Biochemist: Our target is a DUF6894 domain-containing protein from the Rhizobium/Agrobacterium group, and the binder is a nanobody that meets it mostly through a long CDR3 loop. The site is chemically mixed. Greasy side chains (F6, I8, L40, F56) sit close to acids (D17, E19, E32, E39) and polar groups (S15, S36, Q43, N47), so a loop has to satisfy oil, charge and hydrogen bonds within a short stretch. Here are the two chains, numbered sequentially.

Target: MIRLYFHIRQGDRLSKDPEGAEFNDLETARAEAVRSARELLSQRVLNGEEIDGQAFELTSEDGAVVDTVRFRDVLRLHEE

Starting nanobody, our first template: QVQLVESGGGSVQAGGSLRLSCAASGSVSSIKVLGWFRQAPGKEREGVAALNKDNGNTYYANSVKGRFTVSLDNAKNTVYLQMNSLKPEDTALYYCAANLFPPPAALNPAMYTYWGQGTQVTVSA

Computed backbone of the complex, before any changes:
């Protein structure tokens, strides 16, 4: 079990998760971050709001960022 | 499609109590989590308390544990924050927030989509 904090980065601003959650491994935590990012973006789309460049910074108890999940990377977008 | 209106703020001396209310309207059946957040002037908005509507789980910032209680009246679609043993450091603009999915970090304000306009709480020494 590892404890990870789901902080959200947008530019220079970092919105912190004060509690964290326990996961069996980093892969499971990353899957949760991907699912949550998709859910947050779906609500913004429903509300007609801008989708911006947020990311989860999955952070360990010692403060190290062990994984980054950019919200844009959970979308399937095509270039023209 | 979710509107949130807070009430119950005011001024109180240290050691006093206040109860905040947040009435939800619109697509209220879609709400899965409701939370209380606060922002003092010049500081970042921070999580205070939250409640998961599906399982009844509650979440509290360490600074308010044992003093604040979050609760829900489903019939009125209203979430409450009972604030006891208030301290000057609790002075802030208090916001109600909601999300349609339970977030992995219930006290992280960036995980909430719908927000109220806020109600001021002032605690004097």
């Amino acid at each position: 079990m590892i404890r990870l904090y789901f902080h959200i980065r947008q530019g220079d601003r970092l919105s912190k998760d004060p509690e964290g959650a326990e996961f069996n491994d980093l892969e499971t935590a990353r899957a949760e971050a991907v699912r949550s990012a998709r859910e947050l973006l779906s609500q913004r789309v429903l509300n007609g709001e801008e989708i911006d460049g947020q990311a989860f910074e999955l952070t360990s108890e010692d403060g190290a960022v062990v994984d980054t999940v950019r919200f844009r990377d959970v979308l399937r977008l095509h270039e023209e | 499609q979710v509107q949130l209106v807070e009430s119950g703020g005011g001024s109180v001396q240290a050691g006093g109590s206040l109860r905040l209310s947040c009435a939800a309207s619109g697509s209220v059946s879609s709400i899965k989590v409701l939370g209380w957040f606060r922002q003092a002037p010049g500081k970042e908005r921070e999580g205070v308390a939250a409640l998961n509507k599906d399982n009844g789980n509650t979440y509290y910032a360490n600074s308010v544990k044992g003093r604040f209680t979050v609760s829900l009246d489903n019939a009125k679609n209203t979430v409450y924050l009972q604030m006891n043993s208030l301290k000057p450091e609790d002075t802030a603009l208090y916001y109600c927030a909601a999300n349609l999915f339970p977030p992995p970090a219930a006290l992280n304000p960036a995980m909430y989509t719908y927000w109220g306009q806020g109600t001021q709480v002032t605690v004097s020494a």

Structural biologist: One caution first: every structure and every verdict on binding we discuss is computed, and none of it has been measured. A swap is carried forward only if its mutant is predicted to beat the template.

Biochemist: Then let's begin in CDR3. If you have time, could you check whether P104H/L107I gives the target a stronger partner than the template?

Structural biologist: No, a much weaker one is predicted, so the template stays. P104 lies against the target's F6, E32 and S36, and L107 against its P18 and E19. With both swaps the model no longer settles on a placement. Histidine's polarity may suit the ground beside F6 poorly, but the pair can't be separated.

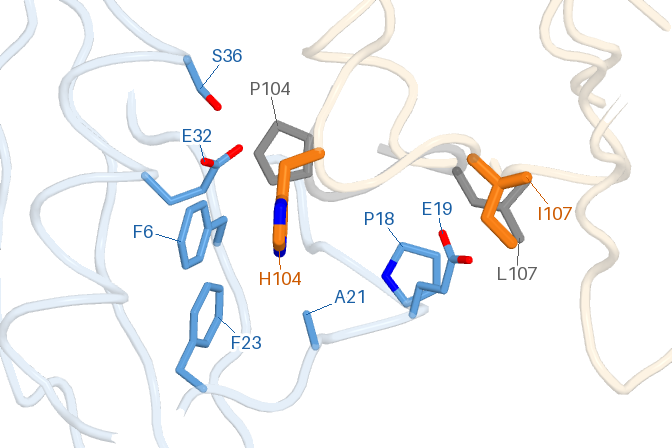
P104H/L107I with the target's F6, P18, E19 and E32 among the residues drawn; old side chains are gray, new ones orange and target residues blue. Only one of the repeated predictions is pictured each time, with dashes for its possible hydrogen bonds; the text follows the consensus of the predictions, so the two can differ.

Biochemist: Does A105L gain or lose affinity for the target compared with the template?

Structural biologist: It loses affinity, by a large margin in the prediction, and isn't kept. The small A105 rests on the target's D17. The leucine mutant has no dependable pose, so its new contacts can't be read. A likely reason is that a bulkier, greasy side chain is a poor neighbor for an acid.

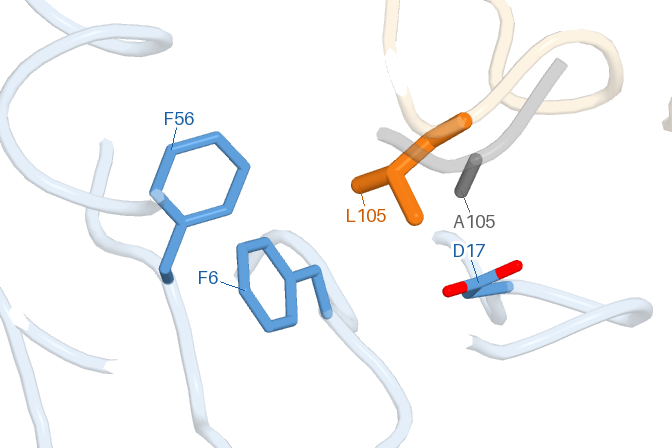
A105L, shown with the target's F6, D17 and F56.

Biochemist: Should I expect L107K to boost binding?

Structural biologist: No, expect a steep decline, according to the model; the template is unchanged. L107 sits on the target's P18 and E19. Lysine could in principle pair with E19, yet the predicted complex loses its definition. Perhaps the charge doesn't make up for the greasy contact with P18.

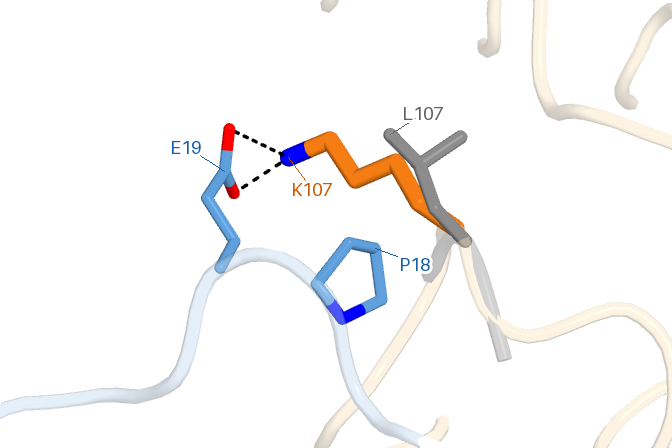
L107K beside the target's P18 and E19.

Biochemist: We're deciding which designs to keep, so should L107F bind the target worse than the template?

Structural biologist: Yes, worse than the template by prediction, though the drop is plain rather than large. It isn't carried forward. Phenylalanine keeps the greasy character that L107 offers P18 and E19 on the target, but the pose becomes unreliable. The ring's extra size may be the trouble.

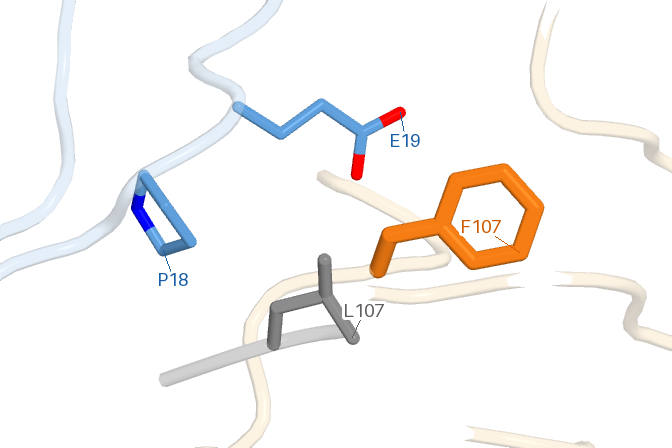
L107F beside the target's P18 and E19.

Biochemist: Could you check M111W/T113I for me? Is it a stronger partner for the target than the template?

Structural biologist: No, a far weaker one is expected, and the template stands. M111 nestles among the target's F6, I8 and F56, while T113 hydrogen-bonds to its Q43. Neither new side chain is placed with confidence. Tryptophan may be too large for the space methionine fills, but isoleucine also gives up a hydroxyl, and the two effects can't be told apart.

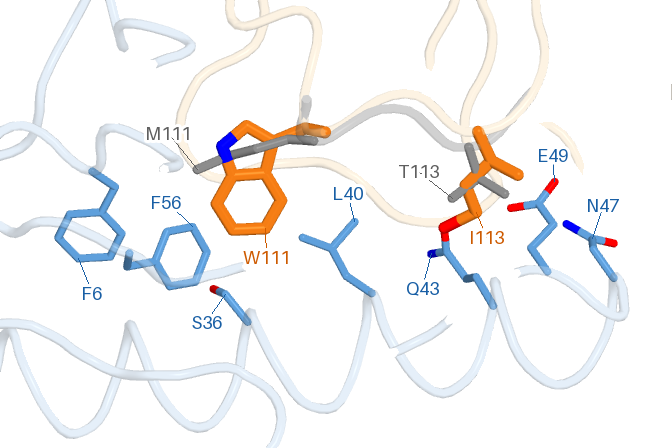
M111W/T113I, with the target's F6, L40, Q43 and F56 among the residues drawn.

Biochemist: What about F101T: does it gain or lose affinity relative to the template?

Structural biologist: It loses affinity, heavily, in the prediction, so F101 remains. That ring covers the target's E39 and Q43. Threonine is smaller and has no ring, and the complex no longer has a trustworthy pose. The lost aromatic surface is the likely cause.

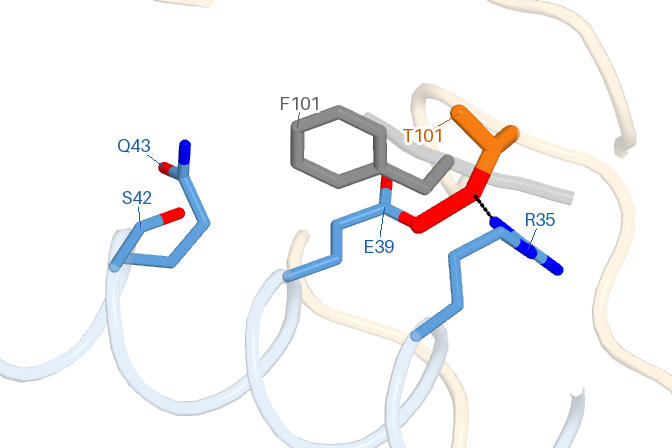
F101T, shown with the target's R35, E39, S42 and Q43.

Biochemist: Should I expect P102I/P104L to boost binding?

Structural biologist: Yes, a boost is likely on the computed evidence, and both swaps enter the template. L104 keeps the contacts P104 had with the target's F6, E32 and S36, then adds A33 and a backbone hydrogen bond to S36. I102 only grazes E39, where P102 had no steady contact, and F101 now reaches L40. Leucine's greasy side chain probably suits the F6 and A33 surface, though the pair was tested together, so I can't assign the gain to it alone.

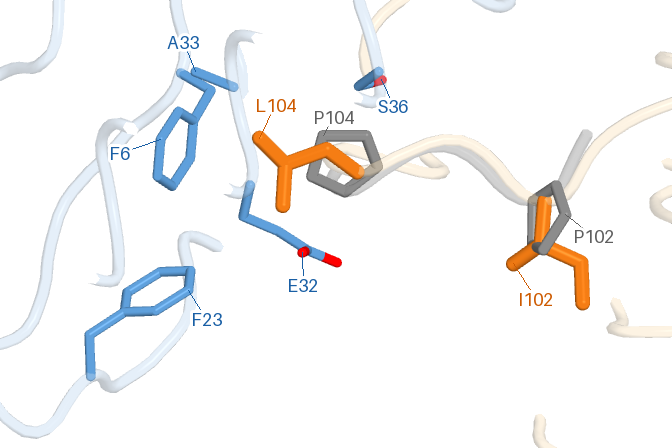
P102I/P104L, with the target's F6, F23, E32, A33 and S36.

Biochemist: From this new template, is F101Y one to drop? Should it bind the target worse?

Structural biologist: Yes, worse than the template, the model suggests, so F101 stays. Y101 still covers the target's E39, L40 and Q43, just as F101 did. The one recorded loss is elsewhere: L104's backbone hydrogen bond to S36. That may contribute, but the contacts don't fully explain the drop.

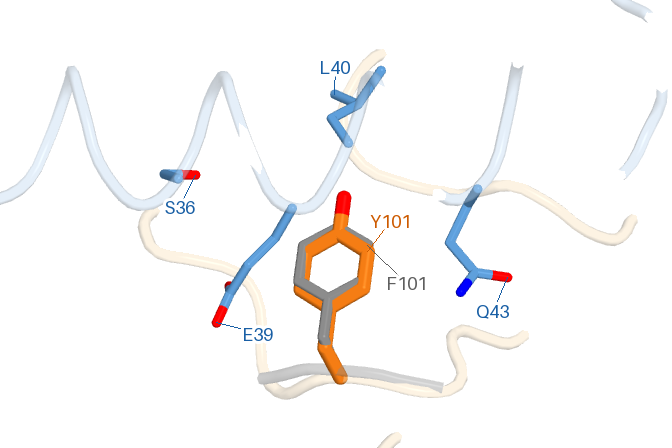
F101Y, shown with the target's S36, E39, L40 and Q43.

Biochemist: If you have time, could you see whether L100R/Y114F makes a stronger partner than the template?

Structural biologist: No, a weaker one is predicted, and neither swap is kept. R100 still lies on the target's Q43 and even gains a hydrogen bond to it. F114 brushes Q43 and N47 much as Y114 did. On contacts alone the mutant looks no poorer, so the decline is unexplained.

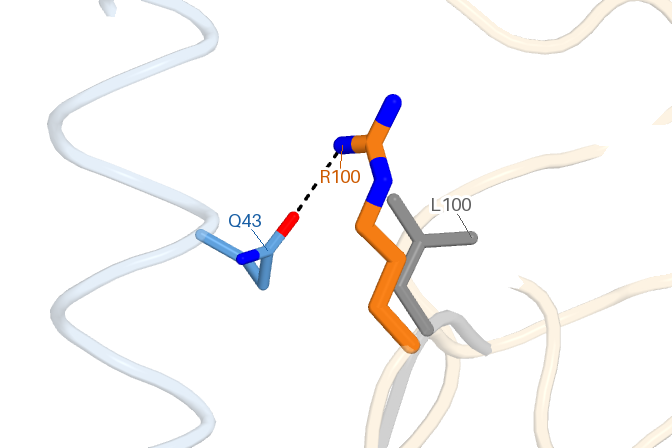
L100R beside the target's Q43.

Biochemist: Does L104M/N108D gain or lose affinity for the target?

Structural biologist: It loses affinity, and the predicted loss is large; the template holds. N108 is a busy residue: its side chain hydrogen-bonds to S15 and to the backbone of F6 and S15, and it sits against K16 and D17. L104 covers F6, E32, A33 and S36. The mutant's pose is too uncertain to read. Aspartate would bring a negative charge close to the target's D17, a plausible penalty, but L104M could share the blame.

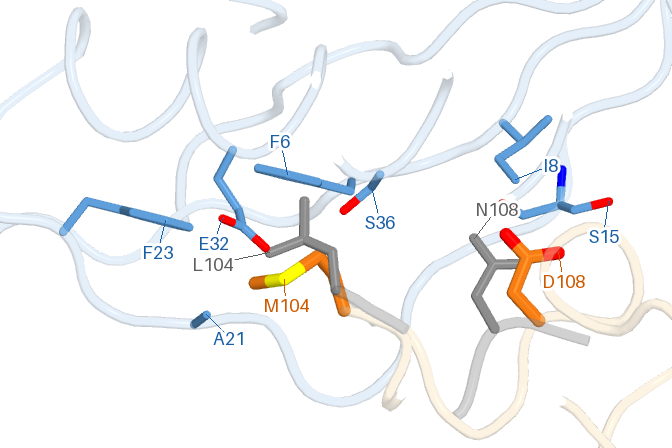
L104M/N108D, with the target's F6, S15, E32 and S36 among the residues drawn.

Biochemist: Should I expect A110W to boost binding?

Structural biologist: No, expect a decline, by the model's reckoning, so A110 is retained. Tryptophan does gain surface, touching the target's I8, Q10, R13 and S15. In exchange, residue 110 loses its backbone hydrogen bond to S15, and N108 loses its contacts with K16 and D17. The large side chain probably disturbs its neighborhood more than its added contact repays.

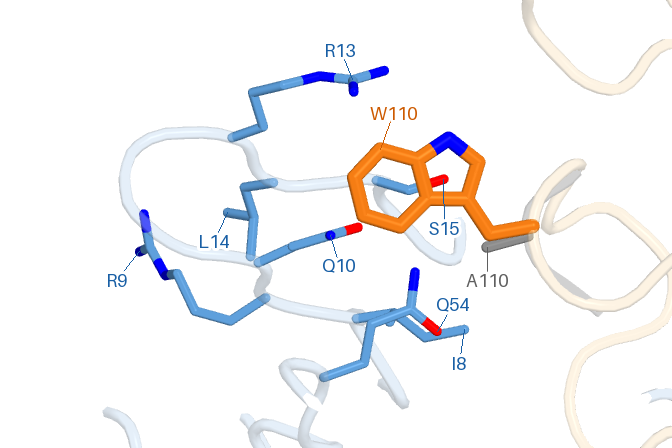
A110W, with the target's I8, Q10, R13 and S15 among the residues drawn.

Biochemist: Still deciding what to keep: should P103M/A105L bind the target worse than the template?

Structural biologist: Yes, far worse in the prediction, and the template doesn't change. P103 merely skims the target's S36, while A105 rests on D17. No reliable placement emerges for the mutant. A105L on its own was also predicted to be very costly, in the earlier template, so added bulk by D17 is a reasonable suspect; the share due to P103M is unknown.

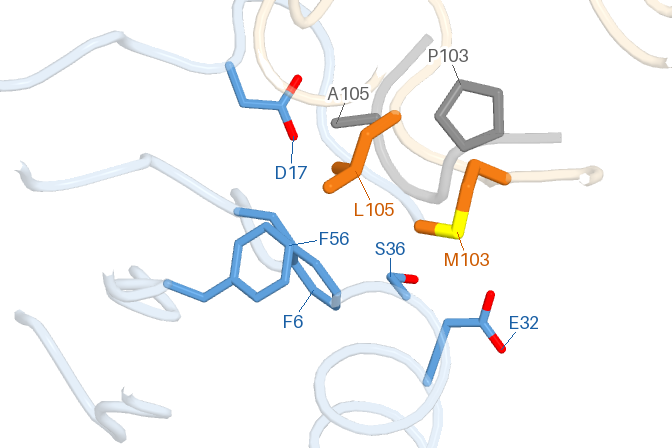
P103M/A105L, with the target's F6, D17, E32, S36 and F56.

Biochemist: Could you check whether L104F gives the target a stronger partner than the template does?

Structural biologist: No, a much weaker one is forecast, and L104 stays. This swap is tested alone. L104 meets the target's F6, E32, A33 and S36, and with phenylalanine there the complex has no convincing pose. The ring is still greasy, so its size or shape is the likelier problem.

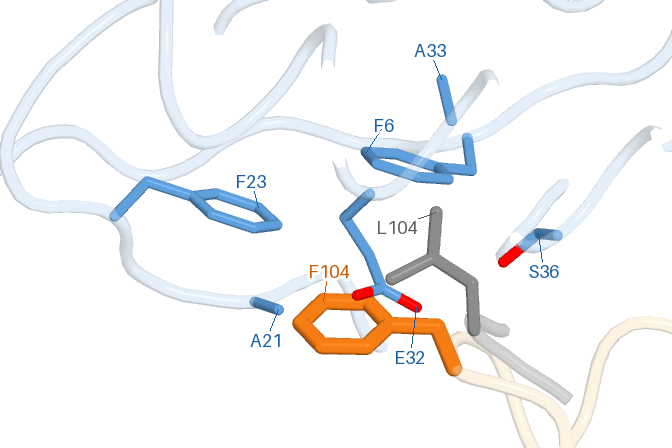
L104F, with the target's F6, F23, E32, A33 and S36 among the residues drawn.

Biochemist: And L107F/M111K: does affinity go up or down against the template?

Structural biologist: Down, and sharply, in the computed comparison, so both swaps are dropped. In this template L107 leans on the target's P18, and M111 on I8, L40 and F56. The mutant's placement can't be trusted. Putting lysine's charge among those greasy residues is probably unfavorable, but L107F was already predicted to cost affinity by itself in the earlier template.

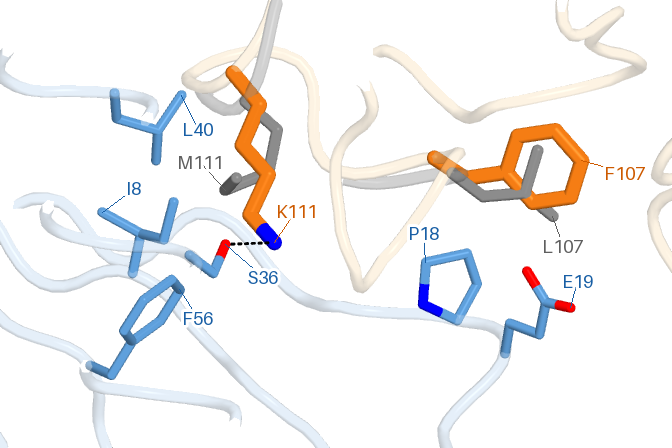
L107F/M111K, with the target's I8, P18, E19, L40 and F56 among the residues drawn.

Biochemist: Should I expect L100V/L104Y to boost binding?

Structural biologist: No, expect a severe decline if the prediction holds; the template is kept. L100 lies on the target's Q43, and L104 on F6, E32, A33 and S36. Neither replacement is confidently placed. Tyrosine is both larger and more polar than leucine, which may not suit the surface around F6, though L100V might also contribute.

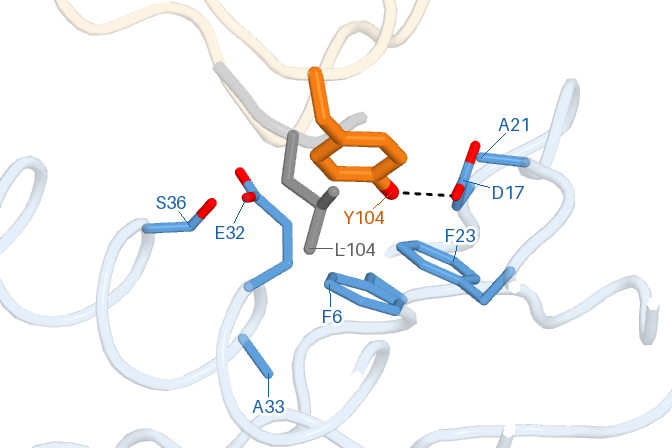
L104Y, with the target's F6, E32, A33 and S36 among the residues drawn.

Biochemist: May I ask whether Y59R/T113V should bind the target worse than the template? Y59 is in CDR2, outside the long loop.

Structural biologist: No, it should bind better, as modelled, and both swaps join the template. Y59 already touches the target's E19; R59 keeps that contact and adds a salt bridge. V113 lightly meets L40, Q43 and N47, as T113 did, and also reaches E49. Opposite charges at R59 and E19 offer a sensible reason for the gain, but T113V came along with it, so the credit stays undivided.

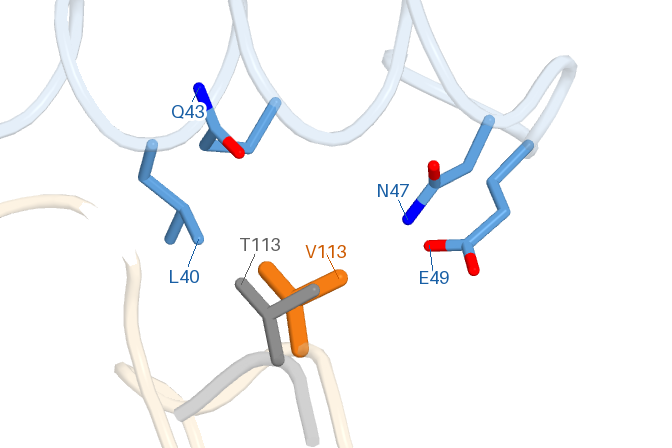
T113V, shown with the target's L40, Q43, N47 and E49.

Biochemist: Against that updated template, is A105H/M111F a stronger partner for the target?

Structural biologist: No, a far weaker one is predicted, and the template stands. A105 sits by the target's D17, and M111 among I8, L40 and F56. The mutant gives no dependable pose. Both replacements are rings bulkier than what they replace, so crowding is possible, but which swap matters more can't be said.

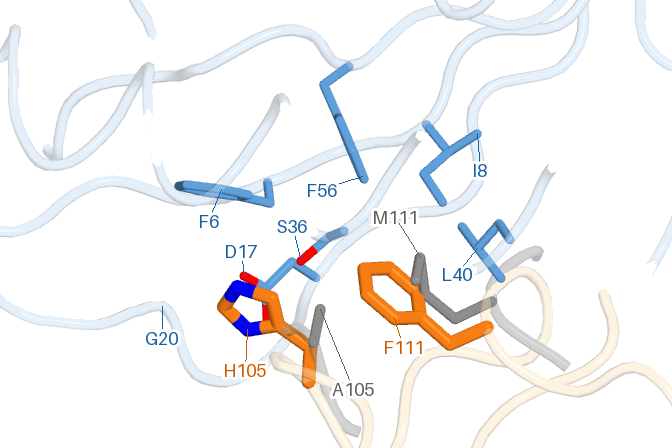
A105H/M111F, with the target's I8, D17, L40 and F56 among the residues drawn.

Biochemist: Does N108Y gain or lose affinity compared with the template?

Structural biologist: It loses a great deal of affinity, by prediction, so N108 remains. Here the new contacts can be read. Y108 hydrogen-bonds to the backbone of the target's F6, I8 and S15 and spreads over I8 and P18, but it loses the bond to S15's side chain. Elsewhere R59 comes off E19, F101 off Q43 and L104 off A33, while A105 and A106 pick up contacts with E19. The larger side chain seems to gain locally while weakening the rest of the interface.

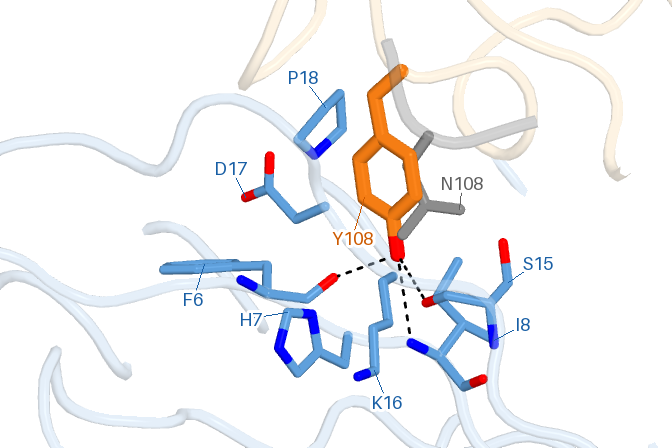
N108Y, with the target's F6, I8, S15, D17 and P18 among the residues drawn.

Biochemist: Should I expect N99S to boost binding?

Structural biologist: Yes, a boost is likely according to the model, and S99 is carried forward. N99 has no steady target contact in the template, whereas S99 hydrogen-bonds to the target's Q43. The nanobody's Q1 also gains a hydrogen bond to the backbone of L46. There are losses too: F101 and M111 come away from L40, and L104 gives up its backbone bond to S36. Serine's small polar side chain may simply fit better beside Q43.

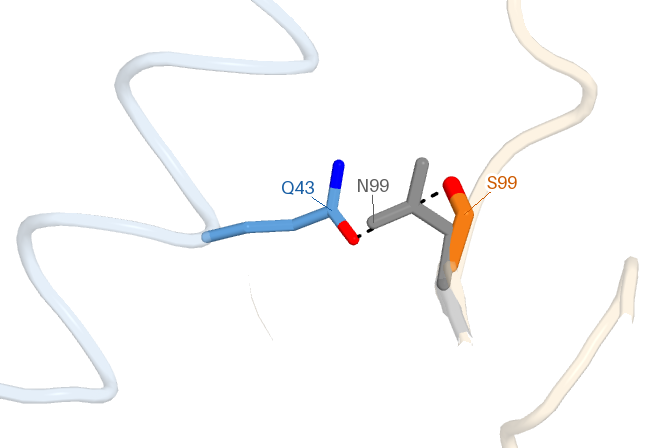
N99S beside the target's Q43.

Biochemist: Which design is the overall best, then?

Structural biologist: This last one, carrying Y59R, N99S, P102I, P104L and T113V. It is predicted to bind far better than the starting nanobody, with a confident interface.

Final nanobody: QVQLVESGGGSVQAGGSLRLSCAASGSVSSIKVLGWFRQAPGKEREGVAALNKDNGNTRYANSVKGRFTVSLDNAKNTVYLQMNSLKPEDTALYYCAASLFIPLAALNPAMYVYWGQGTQVTVSA

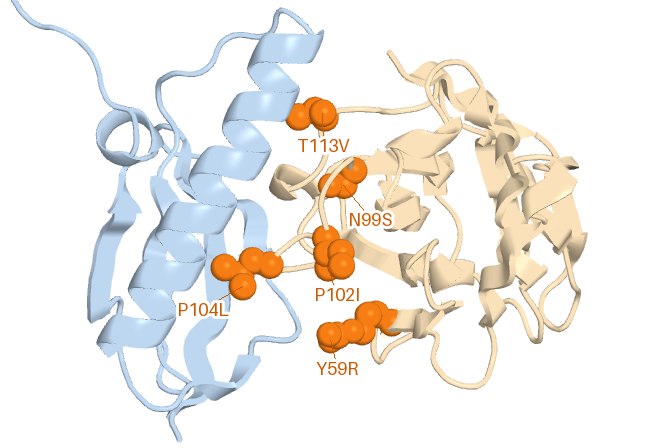
The whole final complex, with the target in pale blue, the binder in pale orange and the side chains that differ from the start as orange spheres.

Biochemist: What does this target want from a binder?

Structural biologist: The predictions favor a snug, mostly greasy CDR3 with polar groups at a few exact points. At 104, leucine against the target's F6, E32, A33 and S36 looks best: phenylalanine fails alone, and histidine, methionine and tyrosine fail in pairs. Position 101 favors phenylalanine over E39 and Q43, since both threonine and tyrosine lose ground. Position 107 favors leucine by P18 and E19; lysine and phenylalanine each do worse alone.

Biochemist: And where is size or polarity the main concern?

Structural biologist: Keep alanine at 105, beside D17, and at 110, beside I8 and S15; leucine at 105 and tryptophan at 110 are each predicted to hurt. Keep asparagine at 108, where its side chain bonds to S15 and to the backbone of F6 and S15. Tyrosine there is costly, and aspartate failed in a pair. Methionine at 111 suits I8 and F56 as far as we can tell, because tryptophan, lysine and phenylalanine all lost, though always with a partner swap.

Biochemist: And the polar edges?

Structural biologist: Serine at 99, facing Q43, has the clearest support, because it was tested alone. Arginine at 59, opposite E19, is promising but shares its credit with valine at 113. Above all, avoid judging a swap by its own new contacts: R100, W110 and Y108 all gained some, and all three mutants were still predicted to bind worse.